Antibody Fv designs against a phage protein

The starting design is an antibody Fv set against a largely helical patch of its target, a phage protein.

Target sequence: MINIKPVIFKELQKVADNVTDTYPSDWENVPVVIFLEEQNKPGEWFDDQEKKSHIRYKVDIFDKDSTSDLAVKINEIFASLGLRRTDCQDVPDPSHLRHKLMRFEGIVDLNSQLVYQYRMEN

Starting design: VH: QVQLVQSGAEVKKPGSSVKVSCKASGYTFTNGDIHWVRQAPGQGLEWIGVIIYYDDYTAYNQKFKGRATITADKSTSTAYMELSSLRSEDTAVYYCAREVKAKPGSGYTIDVWGQGTLVTVSS VL: QIQLTQSPSSLSASVGDRVTITCSASSSVTDVYWYQQKPGKAPKAWIYKTSNLASGVPSRFSGSGSGTDYTLTISSLQPEDFATYYCQQENYLLSTFGGGTKVEIK

The predicted pose of the binder on its target:
């Protein structure tokens, strides 16, 4: 298993000022990008070591205005990390904020550790 | 005034270790990442690694993986870089540098450098 | 790791000349950053995110490029511009620097 959240965090900071993996304590600082690792499970084992991991990330964008332009930029970041978009939708939210939900998934090769490459292992 | 103040010059023998400190002032230490970069005499800049405030995660140039260790002490606003198994080719000026957001929506850049620490490795 | 190759490694130029420095990456990068360094001094941020001038950088400097090929241009070289210039990239938390370009008086 590898921790890729810091890489995702730093890449998201390139397009958004407020990036977090926890719910913010106030909502004055929008747009906010919240990212969550929904899944990190072993895909392949060899010699008693995990060689590949299946990962899925959920991203929530909250803003007073449109979330669509930021969603395009976030999609480009995950695509460059080799993570395929599997969901992108406006979500009803009880707050006064507009809410976009996105999901991305892929397979991480643990041997390359520092560079994630897009791979379709279906 | 934002400053990064590094520890003083050191003379070391081959096979030993060195630990360089970088004390930050004039900003909230946890709002900026600290990079370490060295420059051998008459040579270019060589990136060693970074510690980012998110999770205190460290990333290293593969050349230094296994020899370099970057840490931070948030209570003293000080970053450290330790290099072990020193060789003569490790003689260089070692810099720390801060990465922060340049402007809203513009992304992050290295903007402030420490004064540098000369490490001389000789037998 | 992504390698950055700067060209030329050095150049001699006269005040008023147009100078172009190139930075080529071994694979595509998001942006390139430029630093100016004078002898005995720490580097200074010069151009960030490919084309944005750092605070206090004269408008005669410009940066451009995309993918693997980036440039720094000085439209009319001034005496204070004689220095070494470095490019840098930061894709996926792994930074690299170019070898540097020394700009000298002809």
């Amino acid at each position: 298993m590898i921790n890729i959240k810091p890489v995702i965090f730093k890449e998201l900071q390139k397009v958004a000022d407020n990036v977090t993996d926890t719910y913010p304590s106030d909502w004055e600082n929008v747009p906010v990008v919240i990212f969550l690792e929904e899944q990190n499970k072993p895909g392949e084992w060899f010699d008693d070591q995990e060689k590949k991991s299946h990962i899925r990330y959920k991203v929530d964008i909250f803003d007073k205005d449109s979330t669509s332009d930021l969603a395009v930029k976030i999609n480009e970041i995950f695509a460059s990390l080799g993570l395929r978009r599997t969901d992108c939708q406006d979500v009803p939210d009880p707050s006064h904020l507009r809410h976009k939900l996105m999901r991305f998934e892929g397979i991480v090769d643990l041997n390359s550790q520092l560079v994630y490459q897009y791979r379709m292992e279906n | 005034q934002v400053q990064l103040v590094q520890s003083g010059a050191e003379v070391k023998k081959p096979g030993s270790s060195v630990k360089v400190s970088c004390k930050a002032s004039g900003y909230t230490f946890t709002n900026g990442d600290i990079h370490w970069v060295r420059q051998a005499p008459g040579q270019g800049l060589e990136w060693i690694g970074v510690i980012i405030y998110y999770d205190d995660y460290t990333a290293y140039n593969q050349k230094f993986k296994g020899r370099a260790t970057i840490t931070a002490d948030k209570s003293t606003s000080t970053a450290y870089m330790e290099l072990s198994s020193l060789r003569s080719e490790d003689t260089a000026v070692y810099y720390c540098a801060r990465e922060v957001k340049a402007k809203p929506g513009s992304g992050y850049t290295i903007d402030v450098w420490g004064q540098g620490t000369l490490v001389t490795v000789s037998s | 790791q992504i390698q950055l190759t700067q060209s030329p490694s050095s150049l001699s130029a006269s005040v008023g000349d147009r100078v172009t420095i190139t930075c080529s990456a071994s694979s595509s990068v998001t942006d390139v950053y430029w630093y100016q360094q004078k002898p005995g001094k720490a580097p200074k941020a010069w151009i960030y995110k490919t084309s944005n001038l750092a605070s206090g950088v004269p408008s005669r400097f410009s940066g451009s490029g995309s993918g693997t090929d980036y440039t720094l241009t000085i439209s009319s070289l001034q005496p204070e511009d004689f220095a070494t210039y470095y490019c840098q990239q930061e894709n996926y938390l792994l930074s690299t620097f170019g070898g540097g370009t020394k700009v000298e008086i002809k």

All structures and outcomes here are model predictions, and none comes from an experiment. Residues are numbered sequentially along each chain, not by an antibody scheme.

Target Lys10 forms salt bridges with heavy-chain Asp33 and Glu99. Heavy-chain Ile52, Tyr54 and Tyr57 and light-chain Leu93 gather around target Pro6. Heavy-chain Lys101 and Gly105 hold target Asp17, heavy-chain Tyr108 meets target Gln13, and light-chain Tyr92 lies against target Glu11 and Leu81. This design is the first reference, meaning the best so far, on which each new design is built and against which it is judged.

1. The design with phenylalanine in place of heavy-chain Tyr108 behaves in prediction as an equivalent of the reference. Removing the hydroxyl removes a hydrogen bond to target Gln13, but in a shifted pose the ring rests against target Lys10, Gln13 and Lys14. Heavy-chain Lys101 also gains hydrogen bonds to the backbone of target Gln13 and Ala16. Gains and losses may cancel, and the replacement is not kept.

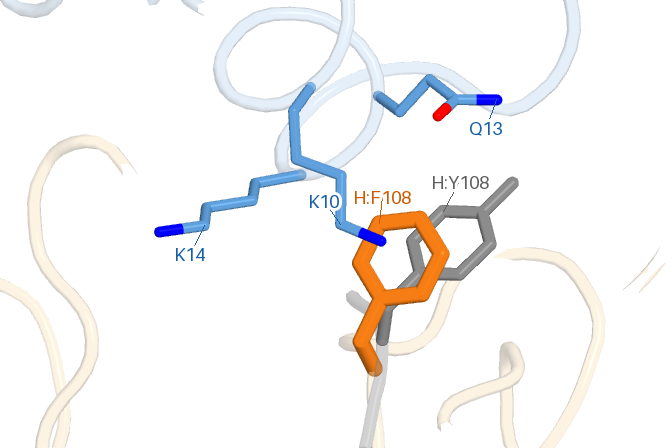
Phenylalanine in place of heavy-chain Tyr108 beside target Lys10, Gln13 and Lys14, with the old side chain gray, the new one orange and target residues blue. Only one of the repeated predictions is pictured each time, with dashes for its possible hydrogen bonds; the text follows the consensus of the predictions, so the two can differ.

2. With histidine in place of heavy-chain Tyr54, predicted binding is severely compromised. The tyrosine nestles among target Lys5, Pro6, Phe9, Asp21 and Phe35 and hydrogen-bonds to Asp21. The histidine design has no reliable modelled placement, but a smaller, more polar ring plausibly suits this partly hydrophobic site poorly. Tyr54 stays.

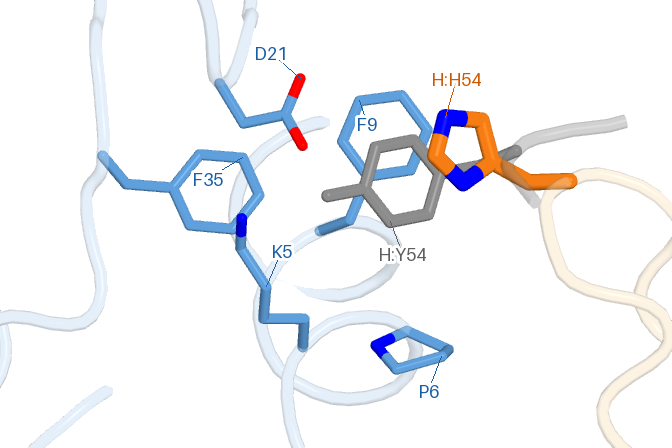
Histidine in place of heavy-chain Tyr54, with target Lys5, Pro6, Phe9, Asp21 and Phe35.

3. Given leucine in place of heavy-chain Tyr57, asparagine in place of heavy-chain Gly107 and threonine in place of light-chain Leu94, the Fv is predicted to bind far worse. In the reference, Tyr57 covers target Pro6, while Gly107 and Leu94 only graze target Gln13 and Leu114, respectively. The new complex is too uncertain to read, and no replacement can be singled out. All are dropped.

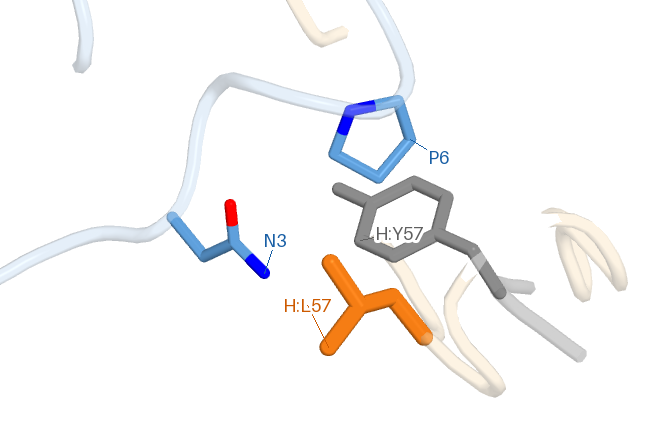
Leucine in place of heavy-chain Tyr57, with target Asn3 and Pro6.

4. For proline in place of heavy-chain Gly107, phenylalanine in place of heavy-chain Tyr108 and lysine in place of light-chain Asn91, we expect stronger binding than the reference's. Pro107 has no lasting target contact, Phe108 meets target Gln13 without the hydrogen bond, and Lys91, like the asparagine, only skims target Glu11 and Lys14. Neighbouring light-chain Glu90 gains a salt bridge to target Lys14, though it also nears the like-charged Glu11. That bridge or a proline-stiffened loop may help, but the credit cannot be divided. All three replacements enter the new reference.

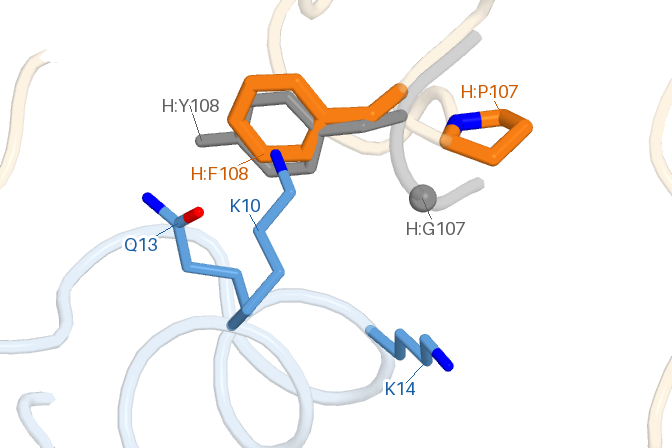
Proline and phenylalanine in place of heavy-chain Gly107 and Tyr108, with target Lys10, Gln13 and Lys14.

5. The design with valine in place of heavy-chain Thr109 is modelled as an improved binder. Neither residue makes steady contact with the target, so the effect is probably indirect, perhaps through how the loop settles once a hydroxyl becomes a methyl. The pose shifts: heavy-chain Phe108 adds contacts with target Lys10 and Lys14, and heavy-chain Lys101 hydrogen-bonds to the backbone of target Ala16. Light-chain Tyr92 loses its backbone hydrogen bond to target Glu11. This design becomes the reference.

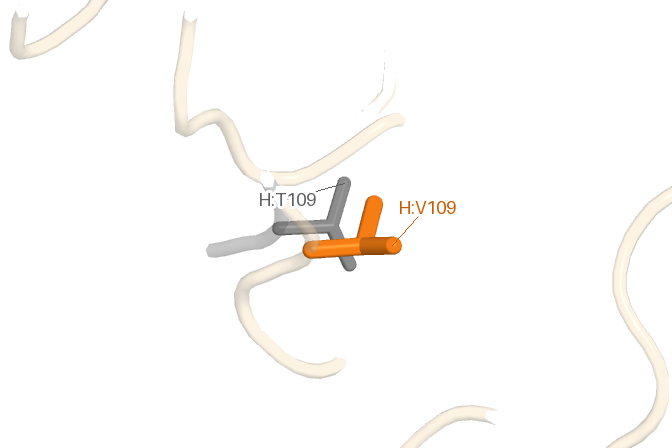
Valine in place of heavy-chain Thr109, with no target residue near enough to draw.

6. With tyrosine in place of light-chain Leu94, predicted binding is essentially untouched. The leucine only brushes target Gln117, and the tyrosine finds no stable partner in the shifted pose, so little seems to be lost or gained. The reference stands.

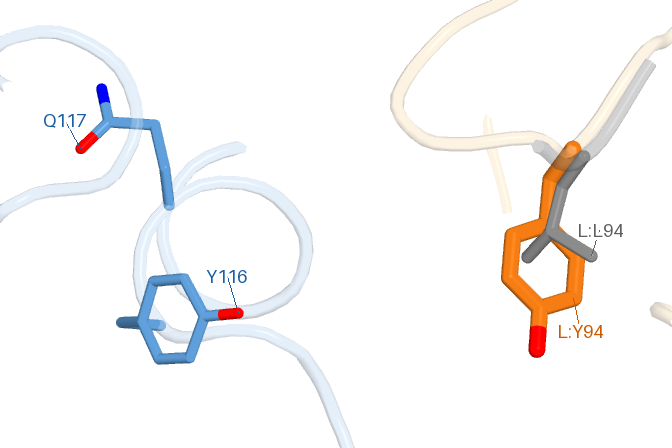
Tyrosine in place of light-chain Leu94, with target Tyr116 and Gln117.

7. Given tyrosine in place of heavy-chain Phe108, leucine in place of light-chain Tyr92 and phenylalanine in place of light-chain Leu94, the Fv is expected to bind much worse. As the pose moves, Tyr108 regains the hydrogen bond to target Gln13 but leaves Lys14. Tyr92 lies against target Val7, Glu11 and Leu81 and hydrogen-bonds to the Ser80 backbone, whereas Leu92 keeps only Leu81. Phe94 reaches target Gln113, and heavy-chain Asp55 hydrogen-bonds to target Asn3. Thinner coverage of the helix may outweigh these additions, and nothing is kept.

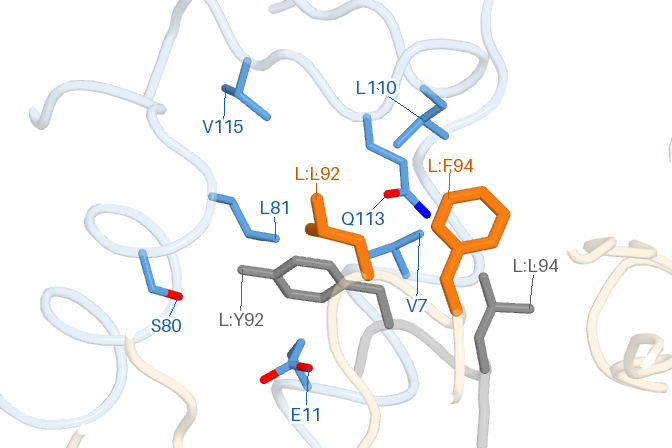
Leucine and phenylalanine in place of light-chain Tyr92 and Leu94, with target residues including Val7, Glu11, Ser80, Leu81 and Gln113.

8. For leucine in place of light-chain Tyr92 alone, we expect binding on par with the reference's. Leucine retains target Glu11 and Leu81 while giving up Val7 and the Ser80 hydrogen bond. In the adjusted pose, heavy-chain Ile52 closes on target Pro6 and heavy-chain Tyr54 leaves target Phe35. The loss in design 7 therefore probably involves its other replacements or their combination. The reference keeps Tyr92.

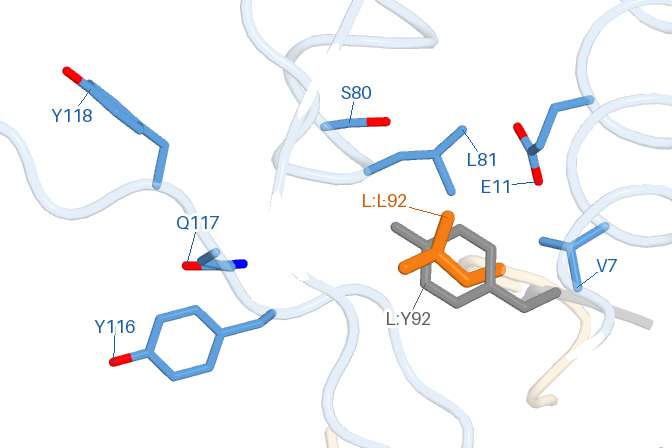
Leucine in place of light-chain Tyr92, with target residues including Val7, Glu11, Ser80 and Leu81.

9. The design with arginine in place of heavy-chain Tyr57 is modelled as a badly compromised binder. Arginine still contacts target Pro6 and adds a hydrogen bond to the backbone of target Asn3, a residue that heavy-chain Asp55 also engages as the pose shifts. Aromatic rings stack well on proline, and a flexible, charged side chain may be a poor substitute despite the extra bonds. Tyr57 stays.

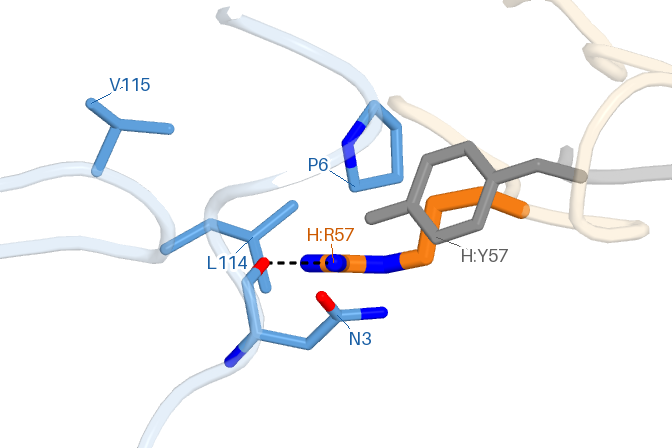
Arginine in place of heavy-chain Tyr57, with target Asn3, Pro6, Leu114 and Val115.

10. With histidine in place of heavy-chain Gly32, alanine in place of heavy-chain Gly105 and leucine in place of heavy-chain Ile110, predicted binding falls sharply. Positions 32 and 110 lack stable target contacts before and after, but the backbone hydrogen bond from position 105 to target Asp17 disappears. Heavy-chain Lys101 also loses its salt bridge to Asp17 and its bonds to the backbone of target Gln13 and Ala16. Together the replacements seem to displace the third heavy-chain loop, and they are discarded.

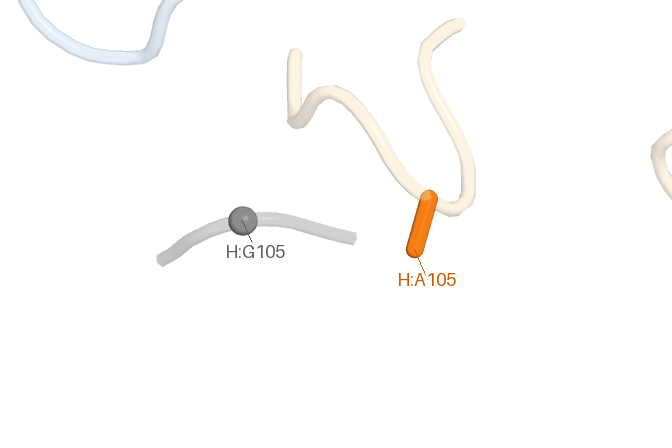
Alanine in place of heavy-chain Gly105, with the old binder overlaid on the new pose and no target residue near enough to draw.

11. Given arginine in place of heavy-chain Gly105, the Fv is predicted to bind much as before. The hydrogen bond to target Asp17 comes from the backbone and survives the much larger side chain. Losing glycine is thus unlikely by itself to explain design 10. The reference is unchanged.

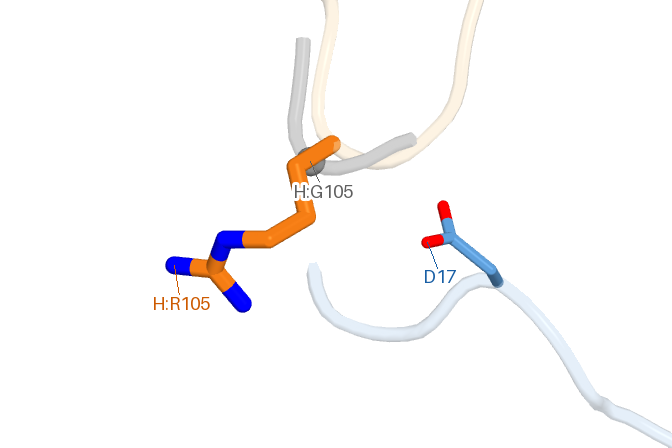
Arginine in place of heavy-chain Gly105, with target Asp17.

12. For phenylalanine in place of heavy-chain Tyr54, we expect binding about level with the reference's. The hydrogen bond to target Asp21 goes, but the ring still meets target Lys5, Pro6, Phe9, Asp21 and Phe35. Read alongside the histidine of design 2, this suggests that the hydrophobic six-membered ring matters more than its hydroxyl. The replacement is not carried forward.

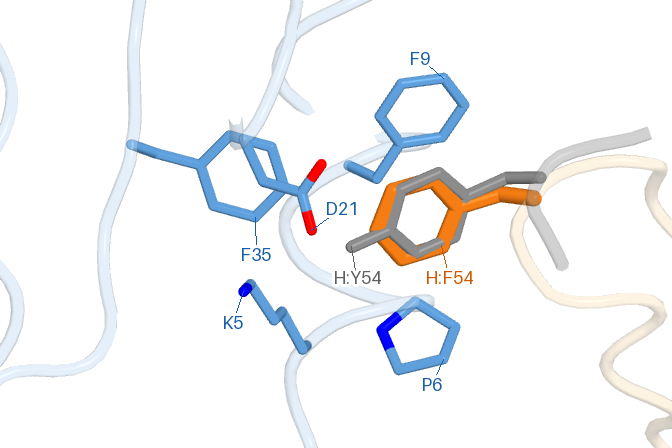
Phenylalanine in place of heavy-chain Tyr54, with target Lys5, Pro6, Phe9, Asp21 and Phe35.

13. The design with threonine in place of heavy-chain Ile52, lysine in place of heavy-chain Gly105 and lysine in place of light-chain Glu90 is computed to be a far weaker binder. Position 52 remains at the fringe of target Pro6, while Lys105 trades the bond to target Asp17 for contact with Val15. Reversing the charge at position 90 removes both the salt bridge to target Lys14 and the repulsion from Glu11. In the altered pose, heavy-chain Lys101 leans on target Gln13 and light-chain Tyr92 leaves target Glu11. The lost polar anchors may be responsible, though none is tested alone. The reference stands.

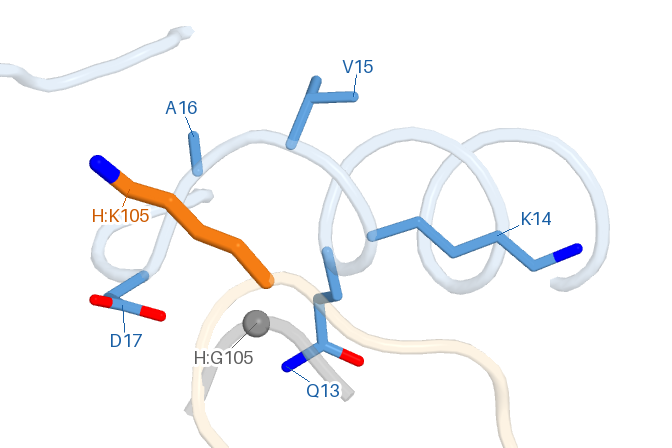
Lysine in place of heavy-chain Gly105, with target Gln13 through Asp17 and the old binder overlaid on the new pose.

14. With phenylalanine in place of light-chain Leu93, predicted binding is heavily compromised. Both side chains contact target Pro6, Val7 and Lys10, but the Fv moves. Light-chain Glu90 draws away from target Glu11 and loses its Lys14 salt bridge, and light-chain Tyr92 leaves target Val7. The bulkier ring may keep its own contacts at its neighbours' expense. Leu93 stays.

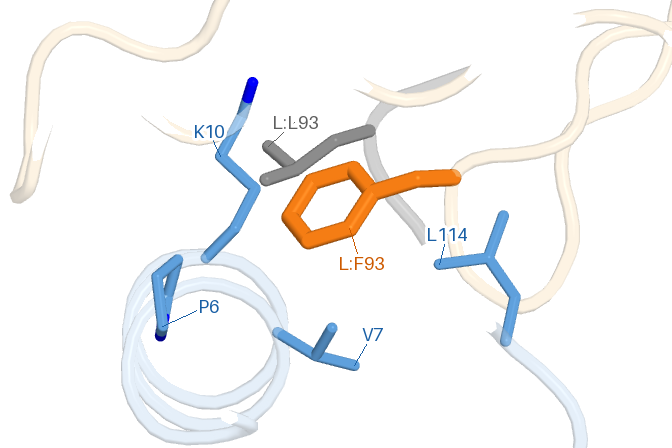
Phenylalanine in place of light-chain Leu93, with target Pro6, Val7, Lys10 and Leu114.

15. Given valine in place of heavy-chain Tyr57, the Fv is expected to bind far worse. Valine still touches target Pro6, but the pose changes and heavy-chain Phe108 loses target Lys14. A small hydrophobic residue fails here as arginine does, which points to a need for the broad ring. The replacement is dropped.

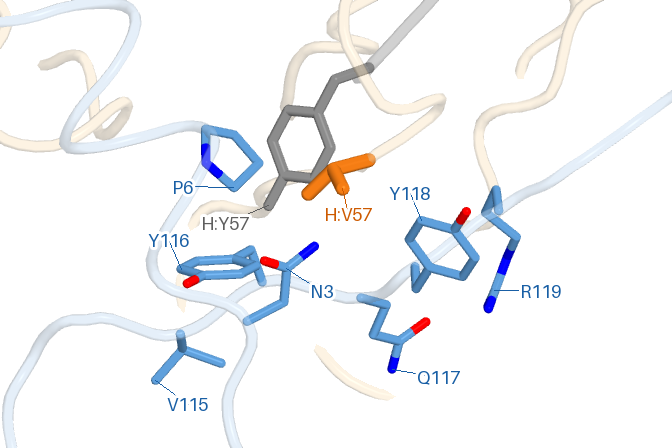
Valine in place of heavy-chain Tyr57, with target Asn3, Pro6 and Val115 through Arg119.

16. For glutamine in place of heavy-chain Tyr57, glycine in place of light-chain Glu90 and tryptophan in place of light-chain Tyr92, we expect much weaker binding than the reference's. In a shifted pose, Gln57 contacts target Pro6 and hydrogen-bonds to Asn3, and Gly90 offers no salt bridge to target Lys14. Trp92 spreads over target Ile4, Val7, Leu81 and Val115 but loses Glu11 and the Ser80 bond. The result fits the other losses of Tyr57, although any of the three replacements may contribute. None is kept.

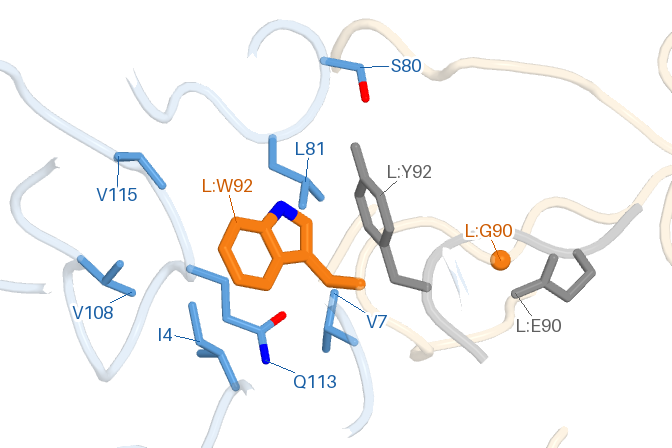
Tryptophan and glycine in place of light-chain Tyr92 and Glu90, with target residues including Ile4, Val7, Ser80, Leu81 and Val115.

The best overall is design 5, which carries heavy-chain Pro107, Phe108 and Val109 and light-chain Lys91. It is predicted to bind far better than the starting design, with moderate confidence in the modelled interface.

Final design: VH: QVQLVQSGAEVKKPGSSVKVSCKASGYTFTNGDIHWVRQAPGQGLEWIGVIIYYDDYTAYNQKFKGRATITADKSTSTAYMELSSLRSEDTAVYYCAREVKAKPGSPFVIDVWGQGTLVTVSS VL: QIQLTQSPSSLSASVGDRVTITCSASSSVTDVYWYQQKPGKAPKAWIYKTSNLASGVPSRFSGSGSGTDYTLTISSLQPEDFATYYCQQEKYLLSTFGGGTKVEIK

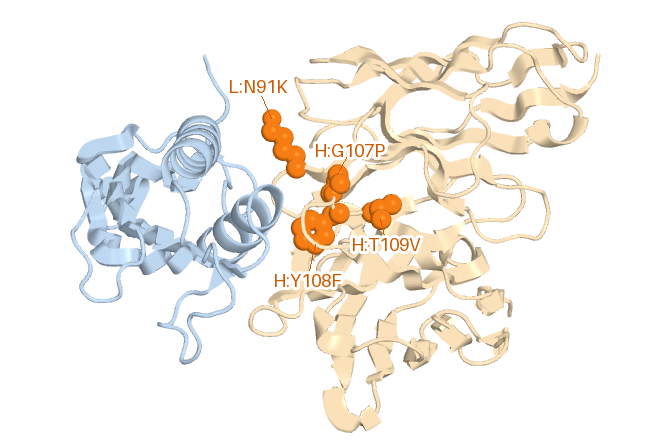
The whole final complex, with the target pale blue, the binder pale orange and the side chains that differ from the start as orange spheres.

The predictions favor a closely fitted, largely hydrophobic surround for target Pro6: tyrosine at heavy-chain 57, tyrosine or phenylalanine at heavy-chain 54, and leucine at light-chain 93. The favored design also pairs the target's charges, with heavy-chain Asp33 and Glu99 at target Lys10, heavy-chain Lys101 at target Asp17 and light-chain Glu90 at target Lys14, though no single replacement tests these pairs. In the third heavy-chain loop the predictions favor Pro107, Phe108 and Val109, with the valine apparently helping from outside the interface to lay the ring along target Lys10, Gln13 and Lys14.

Leucine at light-chain 92, tyrosine at light-chain 94 and arginine at heavy-chain 105 are each tolerated without predicted gain. The predictions argue against histidine at heavy-chain 54, non-aromatic residues at heavy-chain 57 even when they add hydrogen bonds, a bulky ring at light-chain 93, and combinations that loosen the hold on target Asp17 or Lys14.